# Fitting an antibody to the loops of a DUF3297 protein

How does an antibody grip a surface made largely of loops, where prolines and other nonpolar groups lie among charged side chains? It must cover the greasy patches without stranding the charges. The target here is a DUF3297 family protein from Burkholderiales.

Target sequence: MNGTTQLPPLPDRLSIDPRSPHHVAAVFEHDVGIRLNDKERQDVEEYCISEGWIKVPAGKTLDRKGHPLLIKLKGKVEAFYR

Starting antibody Fv: VH: EVQLQESGPSLVKPSQTLSLTCSVTGDSDSRDVWSWIRKFPGNKLEYMGYISYRGYALYHPSLKSRISITRDTSKNQYYLQLNSVTTEDTATYYCASYYEGVWGAGTTVTVSS VL: DIVLTQSPATLSVTPGDSVSLSCRASQSVFEKLHWYQQKSHESPRLLIKYVYHLASGIPSRFSGSGSGTDFTLSINSVETEDFGMYFCQQSYRLLKTFGGGTKLEIK

The two are predicted to dock like this:
């Protein structure tokens, strides 16, 4: 069957950072949502489903490269397209 | 420190392809990400897209049918191609680093018969 | 697209005045909001990143505040070199957007 454009599968690990090896540009042509323990968060910079974590900004602190310092939060991770 | 310089034609005819080069010099990171941005008459800025160090590009949806951003890593050069231009594509074109806010000097392109 | 609306469009002041420039986002951009200055015949220059953080070499008379949808760039005691265009820019989406700009000009 000839298909139309399909949504790419959401990977196990994904980063919004284009410098990351876990950045998948095709996914970001669409709007991605993330839940941690069944509650959606909108500040997620990176996730890993199999390891069960997300990375989010840790307040107003910047790292050495001038980007928000990230902390890892553990739990059940779910990714979805809106 | 990094310096960026845009180059290409200053005048392009309607329906032609606009081709610009961004040359990157200085102490750049091999994982850097480079953007193309344009400023229209009247001071409106439009983010056109980026190319990652892995060679993948993401484009503004309004340009996706006619834009291409590519690279030659051996020359540390990044290219913008915009097909089927109209007078509405007249702008100053900039390349810029994605994160560090470093911009090239800009190159003004006029699309006119 | 996330629309950034800057106000006022033009701000006419005398050197020494203190001013505030507004940027409003059509949806929350959290703290991924940055400010650029562009003087005549120059490329844009990063002033403030992530709402509050002065870029390297930027004088302390510049400051930023806000979160979510409402942001402010403040200049304490404007100097003659400060006249020009000011743009806010969001990076919450990978496809960034810019505000329409505020022109800071001499009265």
């Amino acid at each position: 069957m000839n298909g139309t454009t399909q949504l790419p599968p959401l990977p196990d690990r994904l980063s919004i950072d284009p410098r990351s090896p876990h950045h998948v540009a095709a996914v970001f042509e669409h709007d991605v949502g993330i839940r941690l323990n069944d509650k959606e968060r909108q500040d997620v910079e990176e996730y890993c489903i199999s390891e069960g974590w997300i990375k989010v900004p840790a307040g107003k602190t910047l790292d050495r490269k001038g980007h928000p310092l990230l902390i890892k939060l553990k739990g059940k991770v779910e990714a979805f397209y809106r | 420190e990094v310096q960026l310089q845009e180059s290409g034609p200053s005048l392009v005819k309607p329906s032609q392809t606009l081709s610009l080069t961004c040359s990157v010099t200085g102490d750049s990171d091999s994982r850097d990400v480079w953007s193309w941005i344009r400023k229209f008459p009247g001071n409106k800025l439009e983010y056109m897209g980026y190319i990652s160090y892995r060679g993948y590009a993401l484009y503004h949806p309004s340009l996706k049918s006619r834009i291409s951003i590519t690279r030659d890593t051996s020359k540390n050069q990044y290219y913008l191609q915009l097909n089927s231009v109209t007078t509405e594509d007249t702008a100053t074109y900039y390349c810029a680093s994605y994160y560090e806010g470093v911009w090239g000097a800009g190159t003004t392109v006029t699309v006119s018969s | 697209d996330i629309v950034l609306t800057q106000s006022p469009a033009t701000l006419s002041v005398t050197p020494g005045d203190s001013v505030s420039l507004s940027c409003r986002a059509s949806q929350s951009v959290f703290e991924k909001l940055h400010w650029y200055q562009q003087k005549s015949h120059e490329s844009p220059r990063l002033l403030i990143k992530y709402v509050y953080h002065l870029a390297s070499g930027i004088p302390s008379r510049f400051s930023g505040s806000g979160s979510g949808t409402d942001f402010t760039l403040s200049i304490n005691s404007v100097e003659t070199e400060d006249f020009g265009m000011y743009f806010c820019q969001q990076s919450y989406r990978l496809l960034k957007t810019f505000g329409g700009g505020t022109k800071l000009e001499i009265k």

All structures and outcomes here are computed predictions, not measurements. Numbering runs sequentially along each chain, without an antibody numbering scheme. Each variant is compared with the working design, the best so far.

## Heavy-chain S52N / light-chain R93K

Q: Heavy-chain S52 grazes target P18, and light-chain R93 forms a salt bridge with target D31. What do S52N/R93K do to affinity?

A: They are predicted to raise it, and this becomes the working design. K93 keeps the bridge, while N52 rests against P18 and hydrogen-bonds to its backbone. That bond may explain the gain, though neither mutation is tried alone.

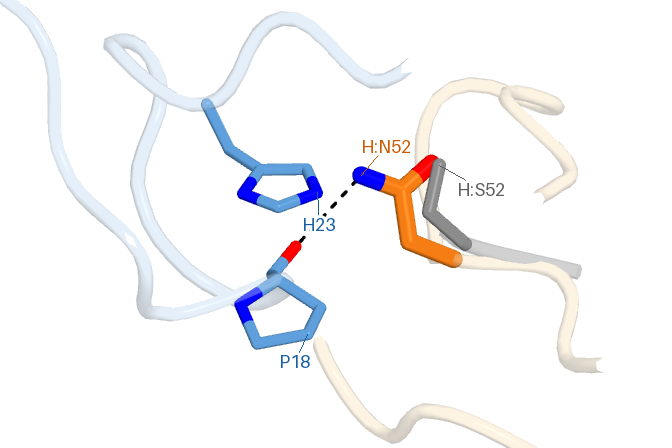
Heavy-chain S52N near target P18 and H23, with the old side chain gray, the new one orange and target residues blue. In every panel, a dashed line is a polar contact in that particular model; the text goes by what most predictions agree on, which may be fewer bonds.

## Heavy-chain L58A / light-chain Y50H

Q: Heavy-chain L58 lies against target F28 and E29, and light-chain Y50 against target L62 and P68. How would you rate L58A/Y50H?

A: Very harmful to predicted binding. No reliable pose emerges, so new contacts cannot be read. Shrinking both side chains may uncover two nonpolar patches at once.

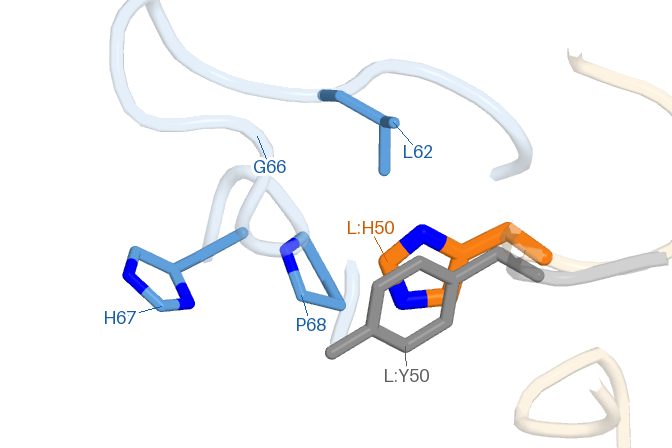
Light-chain Y50H overlaid on the earlier pose, with target L62, G66, H67 and P68.

## Heavy-chain Y99D / light-chain F30L

Q: Heavy-chain Y99 hydrogen-bonds to target D17 and touches P18, R19 and H67. Light-chain F30 meets target Q42 and D43. Is Y99D/F30L worth it?

A: Probably, yes: a gain in binding is predicted, and both mutations carry forward. D99 only brushes R19, and L30 keeps D43. Light-chain K49 gains target L62 and light-chain Y92 adds a hydrogen bond to Q42, but heavy-chain D32 loses its bridge to R19. With so much lost, the contacts do not readily explain the gain.

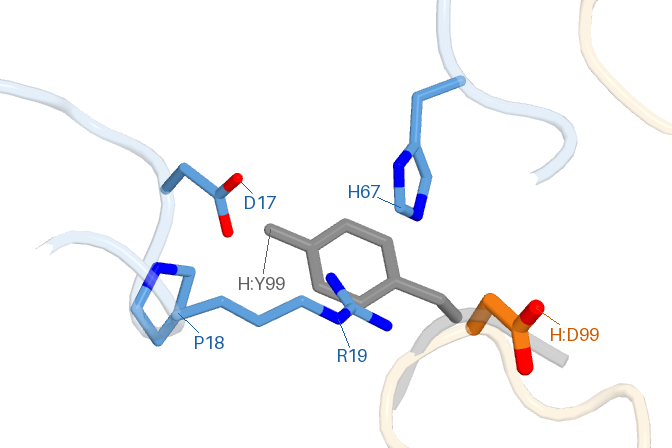
Heavy-chain Y99D with target D17, P18, R19 and H67.

## Light-chain L30I/Y50W

Q: Light-chain L30 touches target D43, and light-chain Y50 covers target L62 and P68. Does L30I/Y50W make a better, worse or equivalent binder?

A: A worse one, as modelled. I30 adds target Q42 and W50 keeps both partners, but light-chain K49 leaves L62. The larger ring may disturb its neighbors.

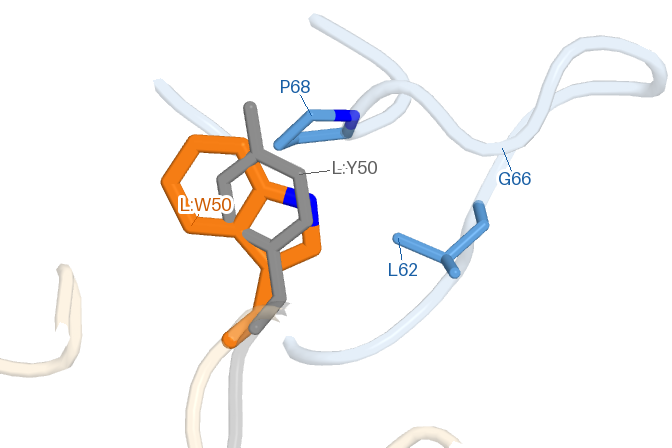
Light-chain Y50W with target L62, G66 and P68.

## Light-chain Y50N/Y52L

Q: Beside light-chain Y50 on target L62 and P68, light-chain Y52 leans on target K60. Does Y50N/Y52L favor binding or disfavor it?

A: It strongly disfavors predicted binding. The antibody adopts another pose, with N50 skimming target R82 and L52 making no lasting contact. Removing both rings plausibly unmoors this CDR-L2 loop.

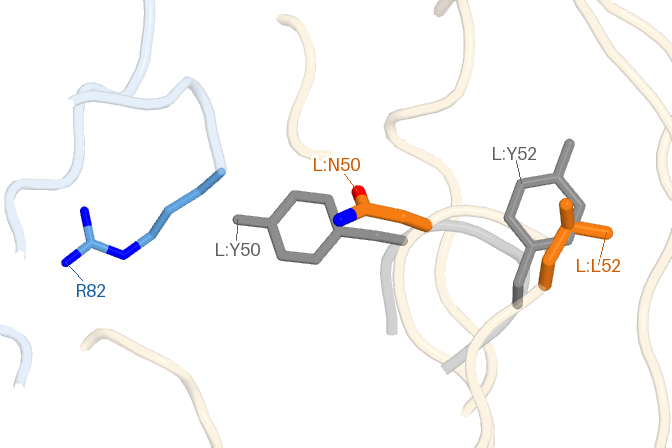
Light-chain Y50N/Y52L near target R82, with the old binder overlaid on the new pose.

## Heavy-chain R31I / light-chain Y50M

Q: Heavy-chain R31 touches target P21, while light-chain Y50 spans target L62 and P68. Is R31I/Y50M an improvement or a regression?

A: A regression in predicted binding. I31 loses P21 and M50 retains only L62. Despite new light-chain hydrogen bonds to target K60 and G66, a flexible methionine may replace a flat ring poorly.

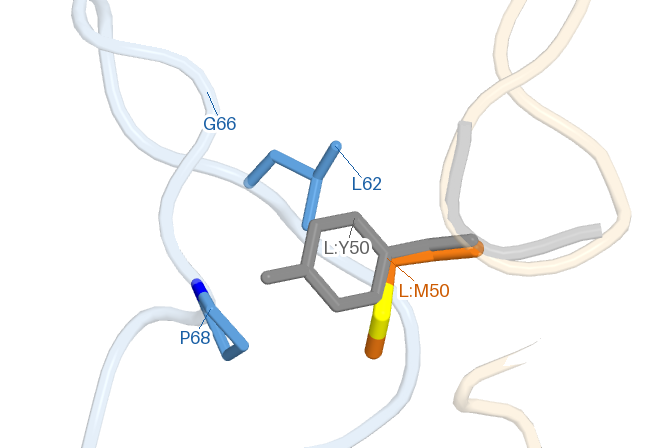
Light-chain Y50M with target L62, G66 and P68.

## Heavy-chain Y50D / light-chain Y50L

Q: Heavy-chain Y50 rests on target P18 and hydrogen-bonds to H23; light-chain Y50 covers target L62 and P68. What does Y50D/Y50L do to affinity?

A: It sharply reduces predicted affinity, leaving no trustworthy pose. Aspartate would put a charge against a nonpolar proline, and leucine may cover less than tyrosine. Either could be responsible.

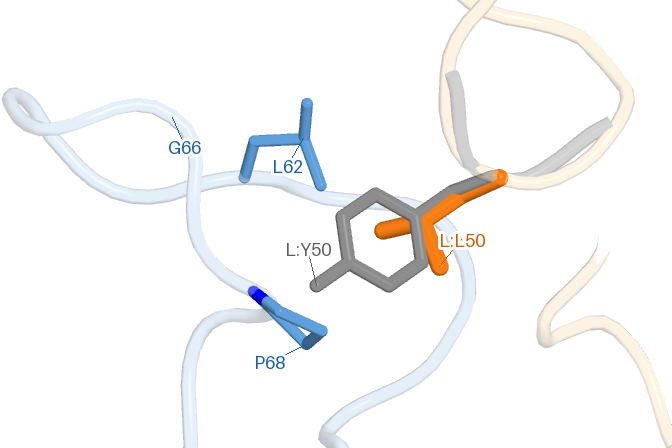
Light-chain Y50L overlaid on the earlier pose, with target L62, G66 and P68.

## Heavy-chain N52L/R54K

Q: Heavy-chain N52 and R54 hydrogen-bond to the target backbone at P18 and P21, respectively. How would you rate N52L/R54K?

A: Most likely harmful, by the prediction. L52 touches target P18, H23 and A25, and K54 grazes P21 and H23, but both bonds vanish. Heavy-chain Y50 also loses P18 and H23, suggesting that leucine crowds it.

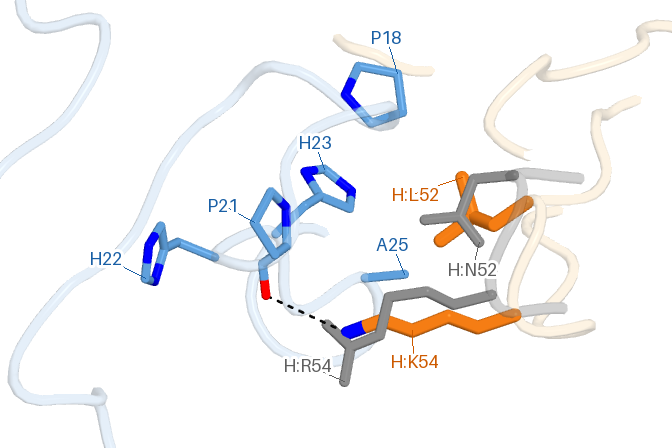
Heavy-chain N52L/R54K with target P18, P21, H22, H23 and A25.

## Heavy-chain Y56S / light-chain L95I

Q: Heavy-chain Y56 skims target H23 and A25, and light-chain L95 has no consistent target partner. Is Y56S/L95I worth it?

A: Probably, yes. Predicted binding rises, and this becomes the working design. S56 just reaches A25, I95 still has no partner, and light-chain Y52 gains a hydrogen bond to target K60. The benefit may be indirect, since the mutated residues' contacts do not explain it.

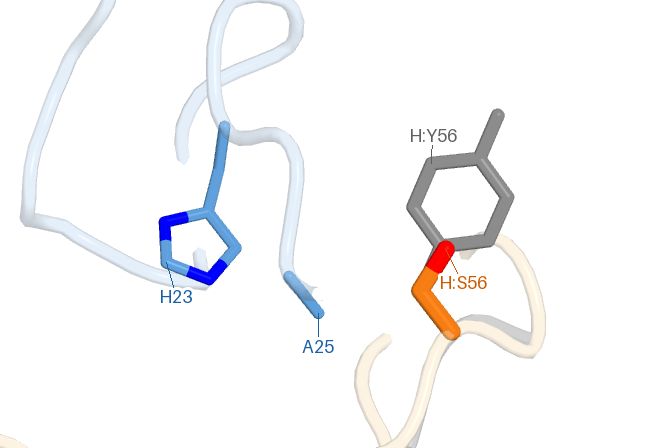
Heavy-chain Y56S with target H23 and A25.

## Heavy-chain Y50L/Y98N

Q: Heavy-chain Y50 contacts target P18 and H23, and heavy-chain Y98 lies against target P18 and R19. Is the Y50L/Y98N binder better, worse or equivalent?

A: About equivalent in the prediction, so the working design stays. L50 keeps P18 without the H23 bond, and N98 disengages. A new salt bridge from heavy-chain D99 to R19 may compensate.

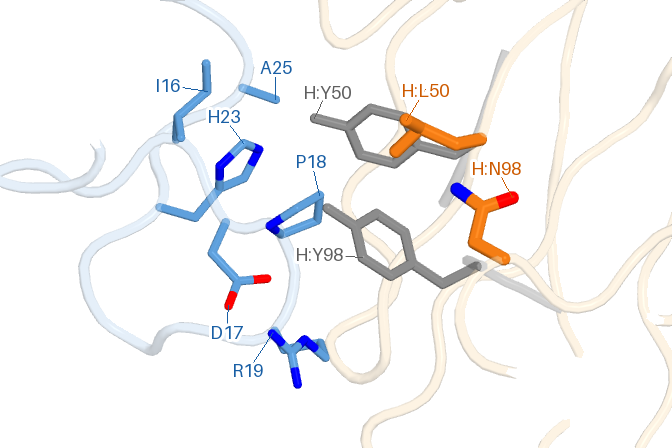
Heavy-chain Y50L/Y98N with target I16, D17, P18, R19, H23 and A25.

## Light-chain K32R/Y52L

Q: Light-chain K32 bridges to target E45, and light-chain Y52 touches and hydrogen-bonds to target K60. Does K32R/Y52L favor binding or disfavor it?

A: Neither, the prediction suggests, and it is not kept. R32 preserves the bridge, and L52 meets K60 without the bond. Tolerance of Y52L here points to Y50N, or the combination, as the trouble in Y50N/Y52L.

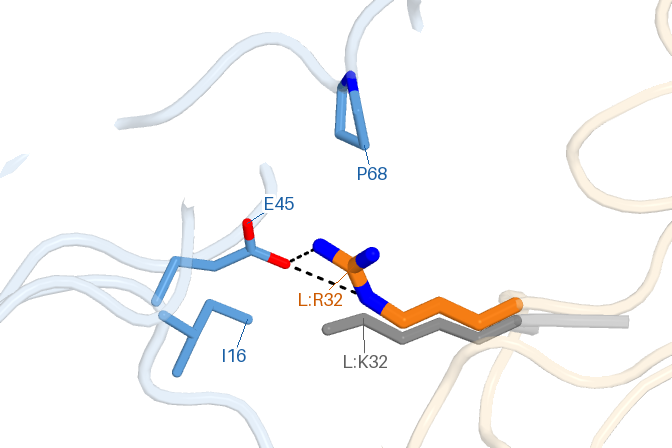
Light-chain K32R with target I16, E45 and P68.

## Heavy-chain R31L/R54S

Q: Heavy-chain R31 rests against target P21, which heavy-chain R54 now only brushes. Is R31L/R54S an improvement or a regression?

A: Neither; predicted binding is on par, and the working design stands. L31 grazes target R19 and S54 loses contact. Both arginines seem dispensable, which casts suspicion on their earlier companions, light-chain Y50M and heavy-chain N52L.

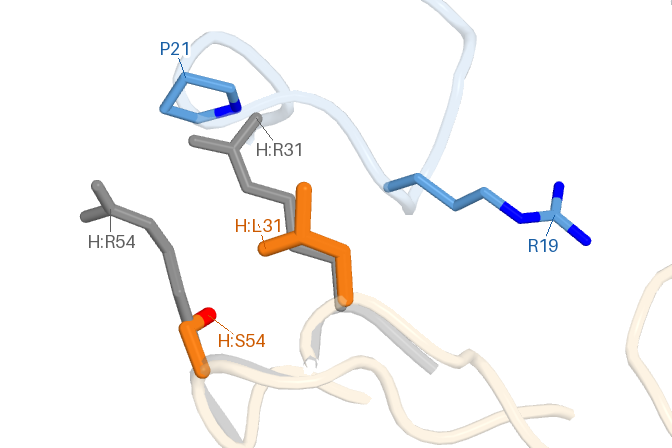
Heavy-chain R31L/R54S with target R19 and P21.

## Light-chain H53Y/L94I

Q: Light-chain H53 hydrogen-bonds to the backbone of target K60 and touches L62. Light-chain L94 meets target P18 and F28. What does H53Y/L94I do to affinity?

A: It reduces predicted affinity. Y53 keeps those interactions and lies further against K60, while I94 keeps F28 but trades P18 for target I16. Isoleucine's earlier branching may fit less well, though Y53 could share the blame.

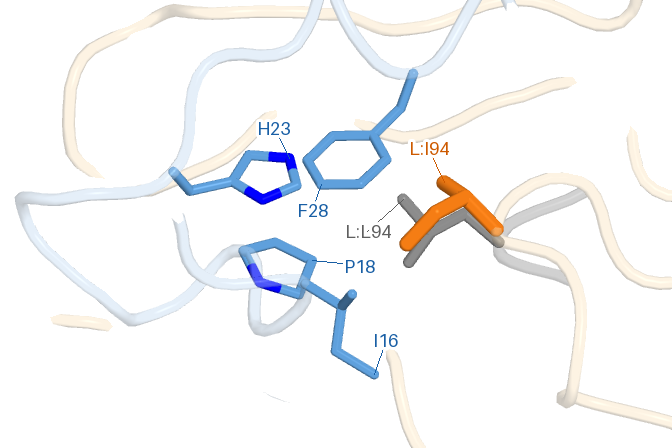
Light-chain L94I with target I16, P18, H23 and F28.

## Heavy-chain Y50G/Y53H

Q: Heavy-chain Y50 engages target P18 and H23, and heavy-chain Y53 lies along target R19. How would you rate Y50G/Y53H?

A: Very harmful to predicted binding. H53 keeps R19 and heavy-chain D99 bridges to it, but G50 loses contact. Heavy-chain L58 leaves target F28 and E29, and light-chain L94 leaves P18. Glycine probably opens a cavity that leucine could fill.

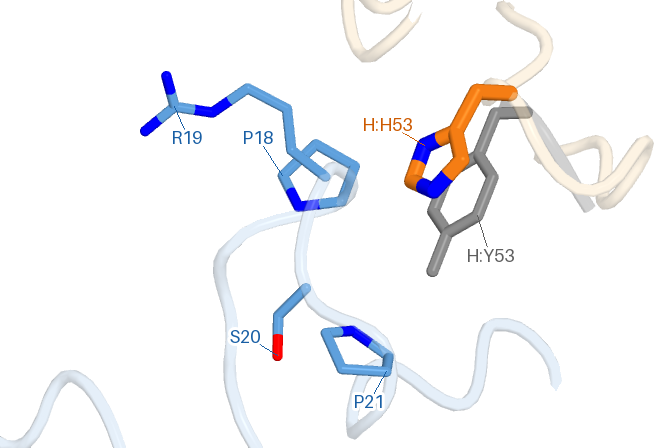
Heavy-chain Y53H with target P18, R19, S20 and P21.

## Light-chain E31D/V51T

Q: Light-chain E31 skims target K60, and light-chain V51 has no regular target partner. Is E31D/V51T worth it?

A: Not for binding; little change is expected, and it is not kept. Light-chain D31 brushes target G59, T51 remains unengaged, and light-chain Y52 loses its K60 hydrogen bond. Both mutated positions appear peripheral.

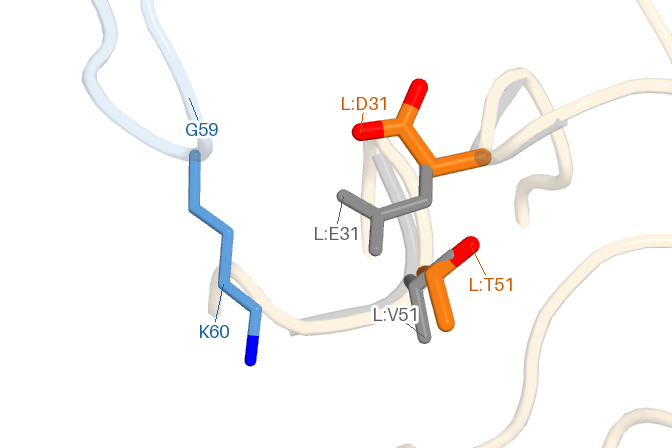
Light-chain E31D/V51T with target G59 and K60.

## What this target wants

The best design carries heavy-chain S52N/Y56S/Y99D and light-chain F30L/R93K/L95I. It is predicted to bind far better than the start, with a confidently modelled interface.

Final sequence: VH: EVQLQESGPSLVKPSQTLSLTCSVTGDSDSRDVWSWIRKFPGNKLEYMGYINYRGSALYHPSLKSRISITRDTSKNQYYLQLNSVTTEDTATYYCASYDEGVWGAGTTVTVSS VL: DIVLTQSPATLSVTPGDSVSLSCRASQSVLEKLHWYQQKSHESPRLLIKYVYHLASGIPSRFSGSGSGTDFTLSINSVETEDFGMYFCQQSYKLIKTFGGGTKLEIK

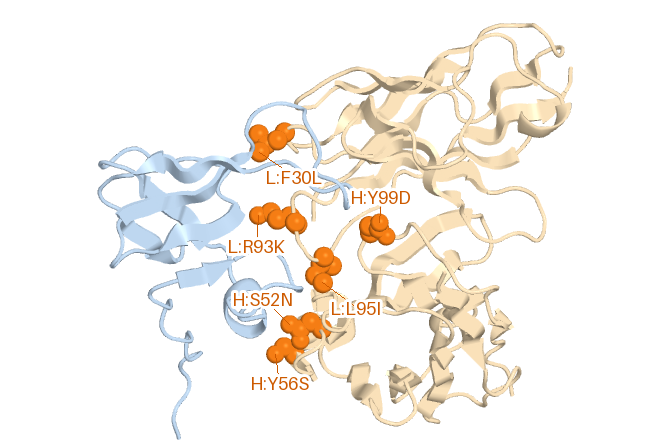
The final complex, with the target pale blue, the binder pale orange and side chains that differ from the start as orange spheres.

Because the mutations come in pairs, preferences at single positions are inferences. The predictions favor nonpolar cover around target P18 and F28: tyrosine or leucine at heavy-chain 50, and leucine at heavy-chain 58 and light-chain 94. Asparagine at heavy-chain 52 adds a hydrogen bond to the P18 backbone. Over target L62 and P68 they favor light-chain Y50, as every variant replacing it fares worse, with light-chain H53 alongside.

Target E45 and D31 suit lysine or arginine at light-chain 32 and 93, while heavy-chain K64 pairs with target E29 and heavy-chain D29 with target K65. Small polar residues serve at heavy-chain 56 and 99, and heavy-chain 31 and 54 look forgiving.

The predictions argue against glycine or aspartate at heavy-chain 50, leucine at heavy-chain 52, and giving up the tyrosine at light-chain 50, even for a larger ring.